The target is a 3CxxC-type domain-containing protein from Rhizophagus irregularis.

Target sequence: MEIIRHLVWNDKYRVFGNWGCSSCRKRWRSAYTWISLQKYIEKTPGKRLNRFNDDYIIQKCKKEECGDDGIILSYEHLVLSEDGVEHKRHLCAKCLNNETCLESGTYYGKQK

Starting minibinder sequence: SEEEEEELFIAIIRRILERYAERIKSAPKEEARELMDGIFDFLSDFAEAIGFAKVQERAFEVFQEYGLDEVMDAFEAEEEEEEEEG

A model of the two together, with the target as the first chain:
């Protein structure tokens, strides 16, 4: 039962990300956004994260006919939902590797 | 278990300090404070996300292992001086 591994993995930290496509106008939000832990600690703005420097794990555009790389526009740290304290372990590290995993969804973004 | 989660949390702090401790000790005072604040803010955010209430006590012990207690003491002394300027 290791909620920590669902939030920190391979020098990345899980955040709530606001994404845009690199080639079209599609936008999406994801609680499964992984950015460099170093860049998080140094408070790097989302738009200054560089997908070519492994600053985050790239998500593909959600528009089916597009599929180009996503770019992070901004991010917020994750918080537990108000009723999710007992569900600290509902996230799974296997999601990071596209493996079968437990569903999770009691985290959402919180602006500081 | 709670012990396993604590061990993982401490391991994450150690990995952070392996990366940053020497830079913090050698950097100009303002950069060192910004990095220390960034680390503390991250640990606070992380503790909130996992619901772990004891982060500050354990973090201090690891900071001492990496020689950052003197840096923390210097920052506390500055804060006390600022409070007396009222």
């Amino acid at each position: 039962m290791e909620i920590i591994r669902h939030l920190v993995w391979n020098d990345k930290y899980r955040v709530f990300g606001n994404w845009g496509c690199s080639s079209c106008r599609k936008r999406w939000r994801s609680a499964y956004t992984w950015i460099s832990l170093q860049k998080y600690i140094e408070k790097t703005p989302g738009k200054r994260l560089n997908r070519f420097n492994d600053d985050y794990i790239i998500q593909k555009c959600k528009k089916e006919e597009c599929g180009d790389d996503g770019i992070i526009l901004s991010y917020e740290h994750l918080v537990l939902s108000e009723d999710g304290v007992e569900h600290k372990r509902h996230l799974c590290a296997k999601c990071l590797n596209n493996e079968t995993c437990l569903e999770s969804g009691t985290y959402y973004g919180k602006q500081k | 278990s709670e012990e396993e989660e604590e061990e993982l949390f401490i391991a994450i702090i150690r990995r952070i300090l392996e990366r940053y401790a020497e830079r913090i000790k050698s950097a100009p005072k303002e950069e060192a404070r910004e990095l220390m604040d960034g680390i503390f803010d991250f640990l606070s955010d992380f503790a909130e996300a996992i619901g772990f209430a004891k982060v500050q006590e354990r973090a201090f012990e690891v900071f001492q292992e990496y020689g950052l207690d003197e840096v923390m003491d210097a920052f506390e002394a500055e804060e006390e001086e600022e409070e007396e300027e009222g």

All structures and effects on binding described here were computed, and none has been tested by experiment.

## Round 1: E4A, D41E and D45H

The combination of E4A, D41E and D45H was computed to be favorable relative to the starting design. On the binder's first helix, E4 had sat near the target's E2, pairing like charges; alanine removed that clash and only brushed the target's R5. On the second helix, D41 had formed a salt bridge with the target's K43, whereas the longer E41 lay against the target's Y40 and hydrogen-bonded to it. H45 gave up the aspartate's salt bridge to the target's K112, kept the hydrogen bond to Y40 and the contact with H77, and added packing against Y13 and Y40.

Elsewhere, the binder's S1 and E5 gained hydrogen bonds to the target's N-terminal segment, while its E48 and I50 lost contacts. Relief of repulsion and better packing among aromatic rings were both plausible contributors, but no mutation was tested alone. All three were carried forward in the new reference, the best design so far.

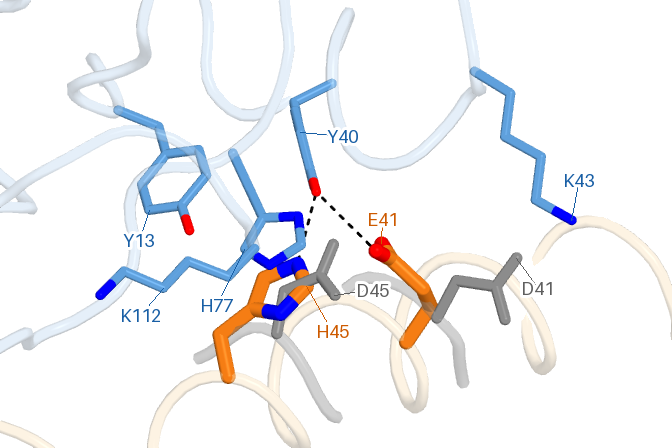
D45H and D41E beside the target's Y13, Y40, K43, H77 and K112, with old side chains in gray, new ones in orange and target residues in blue. Each close-up shows one of several predicted models, with close polar atoms joined by dashes; the text goes by what most predictions agree on, which may be fewer bonds.

## Round 2: E5H, I16V and L35V

With E5H, I16V and L35V, predicted binding was sharply reduced. The binder's E5 had hydrogen-bonded to the backbone of the target's E2, I3 and I4, where a helix begins. A carboxylate suits such a site because the first turn of a helix has unpaired amide groups. H5 reached only the target's M1.

The shorter V16 kept the target's I41 but lost L37, and binder position 35 remained marginal. Losing the backbone bonds and thinning the hydrophobic contact could both have mattered. The reference was retained.

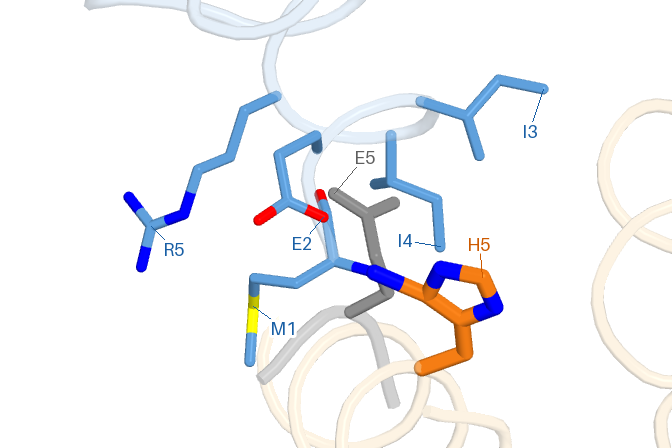
E5H shown with the target's M1, E2, I3, I4 and R5.

## Round 3: L35I

L35I was predicted to be neutral. On the binder's second helix, L35 had only grazed the target's I41 and E42, and isoleucine likewise just reached I41. The binder's F42 gained a contact with the target's V8, without evident benefit. Exchanging similar hydrophobic side chains at the rim seemed to matter little, and the mutation was not kept.

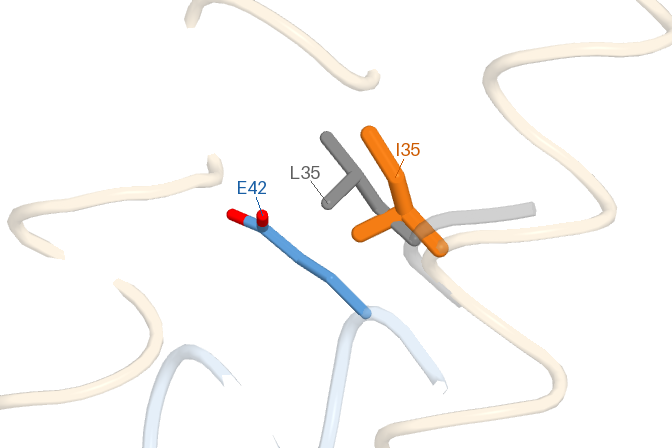
L35I shown with the target's E42.

## Round 4: E5F, L8Y and I39M

Together, E5F, L8Y and I39M were computed to be strongly unfavorable. The variant could not be placed reliably on the target, so only the old contacts offered clues. Phenylalanine could not supply the side-chain hydrogen bonds that the binder's E5 had made to the target's backbone. Tyrosine put a large ring where L8 had fitted against the target's I4 and R5, while I39 had been only lightly in touch with the target's I41. The first-helix mutations were reasonable suspects, though unproven, and the reference stood.

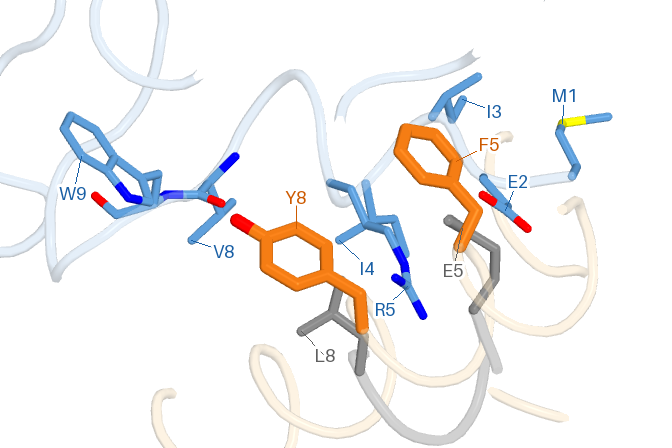
E5F and L8Y, with the variant laid onto the earlier design's pose, beside the target's M1, E2, I3, I4, R5, V8 and W9.

## Round 5: D37W

Predicted binding was essentially unchanged by D37W. The binder's D37, on the second helix, had been at the limit of contact with the target's K43, and tryptophan found no consistent partner. The binder's E41 gained a salt bridge to K43, with no apparent advantage. A large side chain probably had little to offer where it buried no target surface, and D37 stayed.

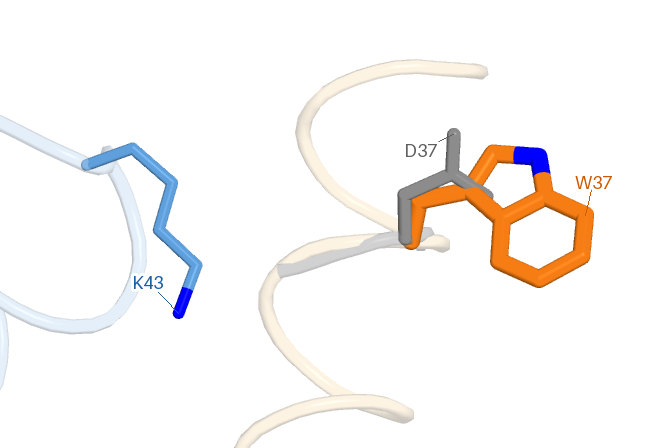
D37W shown with the target's K43.

## Round 6: R15I, I39Y and F42L

The modelled interface deteriorated severely with R15I, I39Y and F42L, and no dependable binding arrangement emerged. In the reference, the binder's R15 had formed a salt bridge with the target's D11, which isoleucine could not reproduce. F42 had lain among the target's Y13, L37, Y40 and I41, an aromatic and aliphatic patch that leucine would probably fill less completely. Tyrosine also added bulk at binder position 39, next to the target's I41. Any of these could have contributed, and none was adopted.

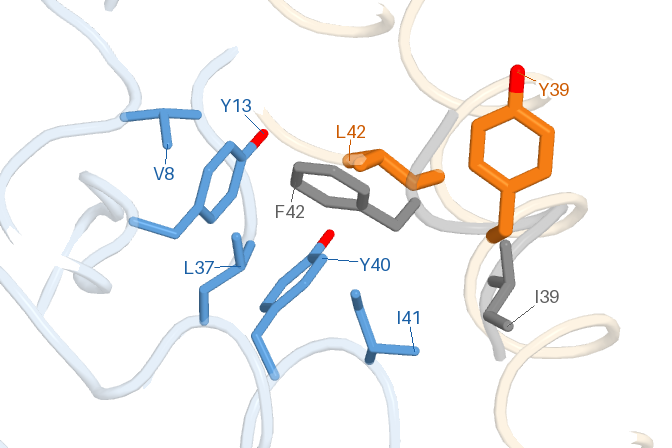
F42L and I39Y shown with the target's V8, Y13, L37, Y40 and I41.

## Round 7: L8M

L8M was expected to leave affinity about the same. Methionine rested against the target's I4 and R5, just as the binder's leucine had. Both side chains are nonpolar and similar in size, which likely let either cover the isoleucine and the aliphatic stem of the arginine. The reference kept L8.

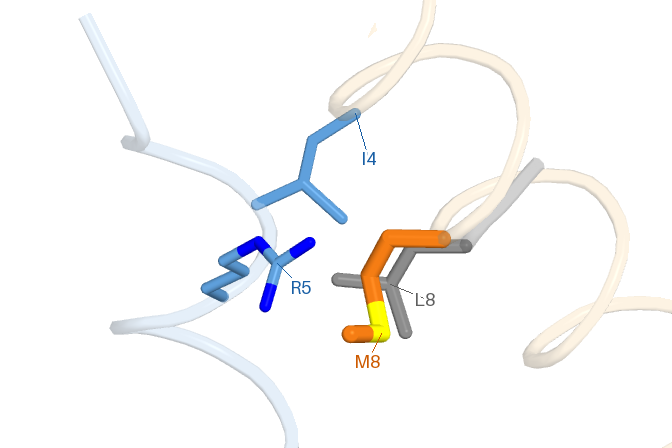
L8M shown with the target's I4 and R5.

## Round 8: E5L, I16V and E41M

E5L, I16V and E41M were together expected to reduce affinity greatly. The model gave no trustworthy placement for this binder. Leucine removed the carboxylate that had bonded to the target's N-terminal backbone, valine shortened the side chain spanning the target's L37 and I41, and methionine replaced the glutamate that had hydrogen-bonded to the target's Y40.

Histidine, phenylalanine and leucine at binder position 5 had now each appeared in a much poorer design. That suggested a role for E5, although other mutations always accompanied its loss, twice including I16V. The reference was unchanged.

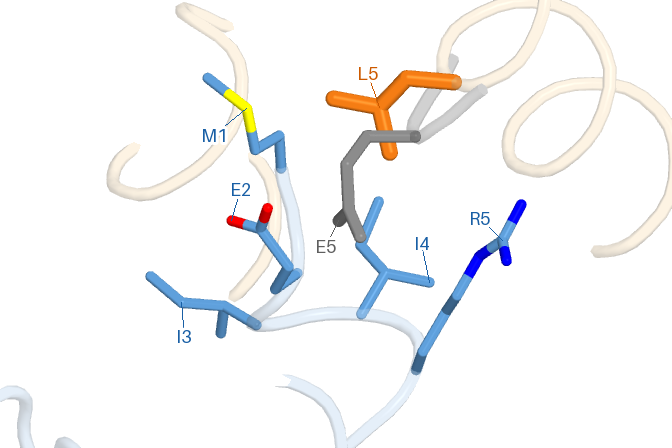
E5L shown with the target's M1, E2, I3, I4 and R5.

## Round 9: F9L, F42M and F46N

The set F9L, F42M and F46N was predicted to be highly deleterious. The position of the bound variant was too uncertain for new contacts to be read. Previously, the binder's F9 had touched the target's I4, F46 had covered I4 and L7, and F42 had occupied the patch around Y13 and Y40. Removing these rings together probably depleted the hydrophobic center of the interface, and asparagine offered a polar amide to a nonpolar surface. The variant was discarded.

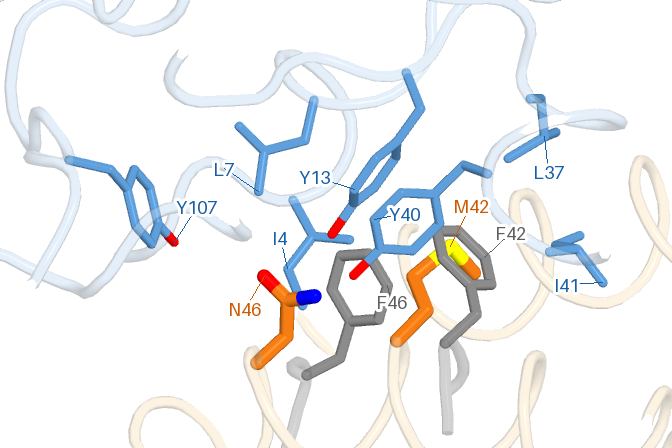
F42M and F46N shown with the target's I4, L7, Y13, L37, Y40, I41 and Y107.

## Round 10: F46L

With F46L alone, the modelled interface improved. In the reference, this second-helix phenylalanine had contacted the target's I4 and L7; leucine kept both and also reached V8. The binder's A4 and L8 gained packing against the target's E2, and its I39 settled against the target's I41. Meanwhile, the binder's E41 lost its hold on the target's Y40, and A49 drew back from I3.

A branched aliphatic side chain may have fitted this aliphatic face better than a flat ring, allowing the helices to seat slightly differently. Position 46 evidently did not need to be aromatic. F46L joined the mutations from round 1 in the new reference.

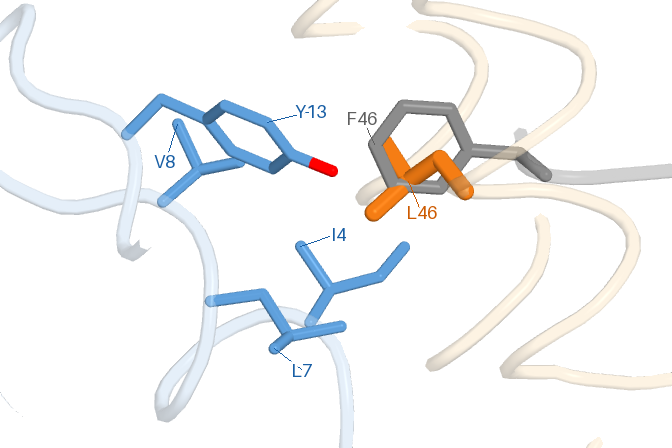
F46L shown with the target's I4, L7, V8 and Y13.

## Round 11: A49Y

A49Y was computed to be neither favorable nor unfavorable. The binder's A49 had only skimmed the target's I3, L7 and L80, whereas tyrosine packed against all of them and Y107. The binder's E5 also gained the target's M1, but its A4 and L8 lost E2, and its I50 lost I3. The gains may have been offset by those losses, a reminder to inspect the whole interface after enlarging a side chain. A49 was retained.

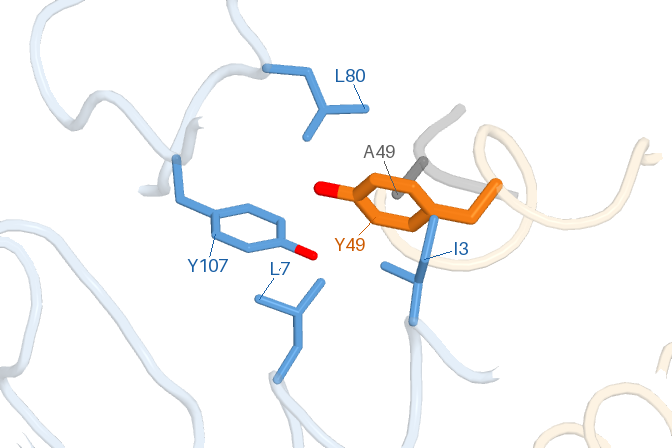
A49Y shown with the target's I3, L7, L80 and Y107.

## Round 12: L35I

Tried again, now alongside L46, L35I left predicted binding unchanged. As before, leucine at this binder position lay at the fringe of the target's I41 and E42, and isoleucine made only a glancing contact with I41. The agreement across two backgrounds supported a peripheral role, and the reference kept L35.

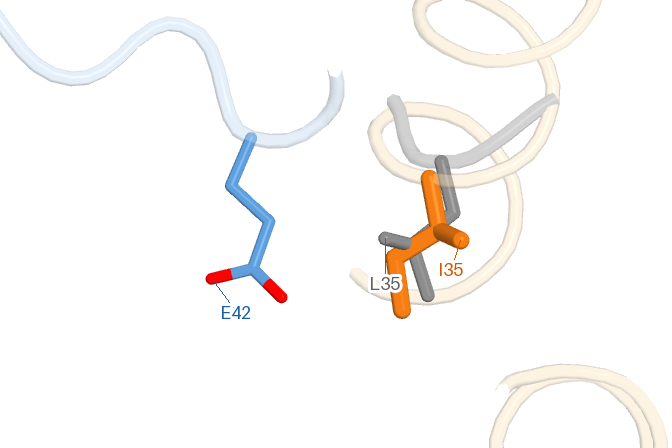
L35I shown with the target's E42.

## Round 13: Y20F

Y20F was predicted to be neutral. On the first helix, the binder's Y20 had lain against the target's I41 and E42 and hydrogen-bonded to E42. Phenylalanine lost that bond but preserved the packing and added the target's Q38. Nearby, the binder's R19 exchanged its contact with Q38 for a salt bridge to the target's D11. The hydroxyl appeared dispensable, perhaps because the ring did most of the work or the new contacts compensated. Y20 stayed.

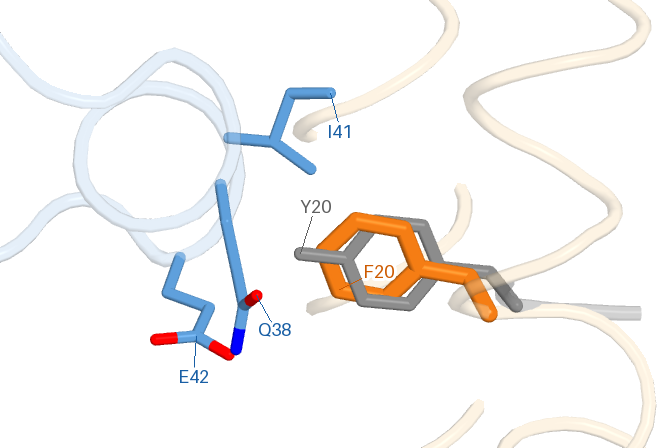
Y20F shown with the target's Q38, I41 and E42.

## Round 14: I12V, R23E and F42W

I12V, R23E and F42W were jointly computed to be very unfavorable. The binder's V12 still touched the target's V8, as isoleucine had. R23E, however, abolished a salt bridge and put a negative charge in the vicinity of the former partner, the target's E42. W42 kept the target's Y13, L37, Y40 and I41 but lost V8.

The binder's A4, L8 and F9 also lost contacts near the target's N-terminus, although its Y20 and A49 gained some elsewhere. Charge reversal and displacement by the larger ring were both possible causes. The reference stood.

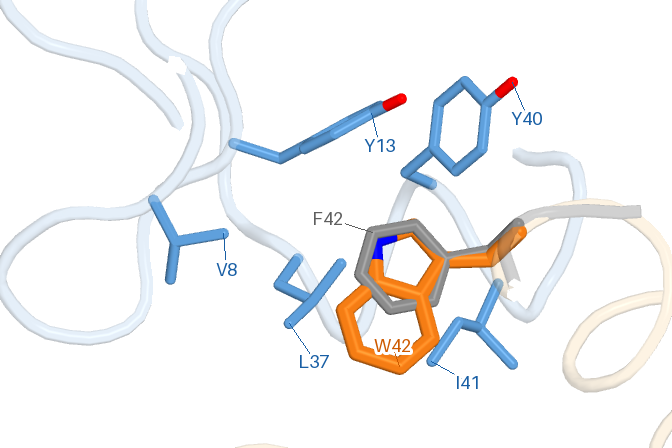
F42W shown with the target's V8, Y13, L37, Y40 and I41.

## Round 15: I39F

I39F was expected to reduce affinity. The binder's I39 had packed against the target's I41, but phenylalanine made only slight contact there. On the neighboring binder helix, R19 lost its packing with the target's Q38, and Y20 its packing with E42. The ring may have fitted poorly enough to disturb this end of the interface. Because the mutation came alone, it gave direct support for keeping isoleucine, which remained in the reference.

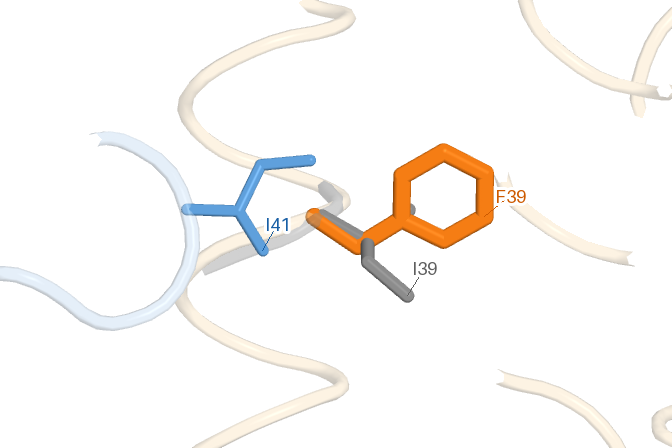
I39F shown with the target's I41.

## Round 16: A4E, E5A and L8E

Predicted binding was reduced by A4E, E5A and L8E. Glutamate at binder position 4 restored the like-charge pairing with the target's E2. A5 lost the hydrogen bonds to the backbone of the target's I3 and I4, and was left only brushing M1 and I4. E8 still lay against the target's I4 and R5 and gained a salt bridge to R5, but it too brought negative charge close to E2. Repulsion and the lost backbone bonds probably outweighed the new ion pair, and the variant was dropped.

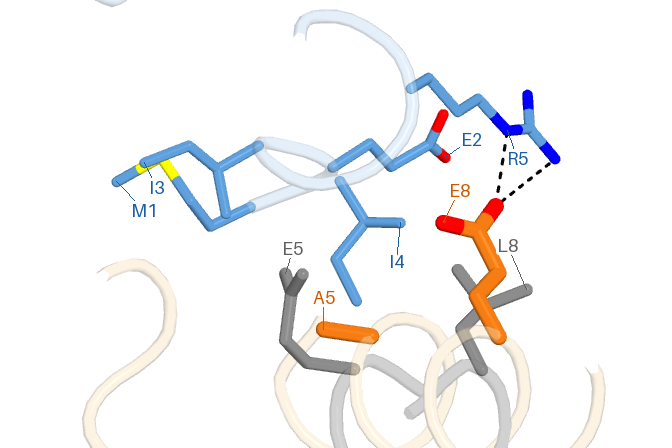
L8E and E5A shown with the target's M1, E2, I3, I4 and R5.

## Round 17: I12W

With I12W, the modelled interface neither improved nor deteriorated appreciably. Tryptophan kept the contact that the binder's I12 had made with the target's V8 and extended to L37. At the same time, the binder's E5, I39 and F42 lost packing against the target's I4, I41 and Y40, respectively. The extra bulk seemed to be accommodated at a cost to other contacts, and I12 was kept.

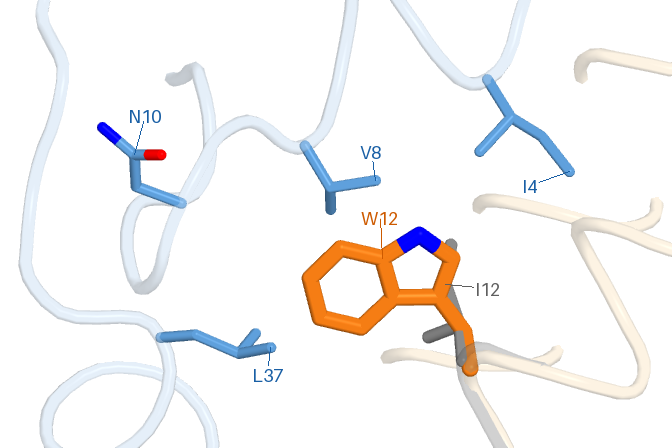
I12W shown with the target's I4, V8, N10 and L37.

## The final design

The best design overall came from round 10 and carried E4A, D41E, D45H and F46L. Its interface was modelled with confidence, and its predicted binding was improved over the start.

Final sequence: SEEAEEELFIAIIRRILERYAERIKSAPKEEARELMDGIFEFLSHLAEAIGFAKVQERAFEVFQEYGLDEVMDAFEAEEEEEEEEG

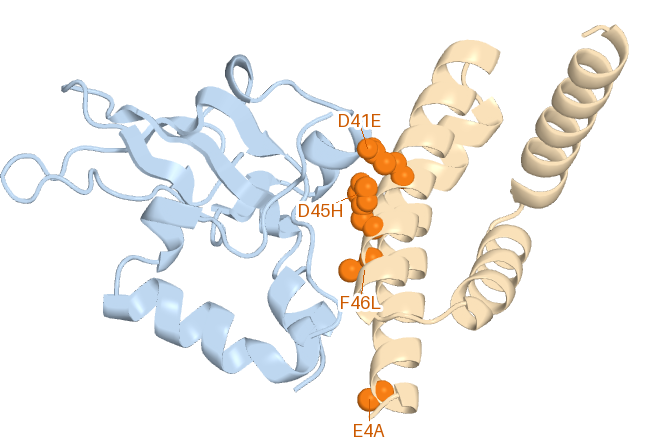
The whole final complex, with the target in pale blue, the binder in pale orange and the side chains that differ from the start as orange spheres.

## What the predictions favored

The predictions favored a close hydrophobic fit to the target's I3, I4, L7, V8, L37 and I41. The binder supplied this through L8, F9, I12, I16 and Y20 on the first helix and I39, F42, L46 and I50 on the second. The clearest preferences were for leucine over phenylalanine at 46 and isoleucine over phenylalanine at 39. Phenylalanine appeared well suited to 42, against the target's Y13 and Y40, though it was only ever replaced in combination.

Around that core, also on evidence from combined mutations, the favored binder had a small uncharged residue at 4, a glutamate at 5 to bond with the target's backbone, and a histidine at 45 beside the target's Y40 and H77. Arginines at 15 and 23 complemented the target's D11 and E42. Binder positions 8, 12, 20, 35, 37 and 49 each tolerated a hydrophobic or aromatic substitution without gain.

The predictions argued against adding acidic side chains near the target's E2 or E42, giving up the backbone hydrogen bonds from binder position 5, and placing a polar residue against the target's I4 and L7. They favored side chains that fitted without disturbing their neighbors, since added bulk alone brought no computed benefit.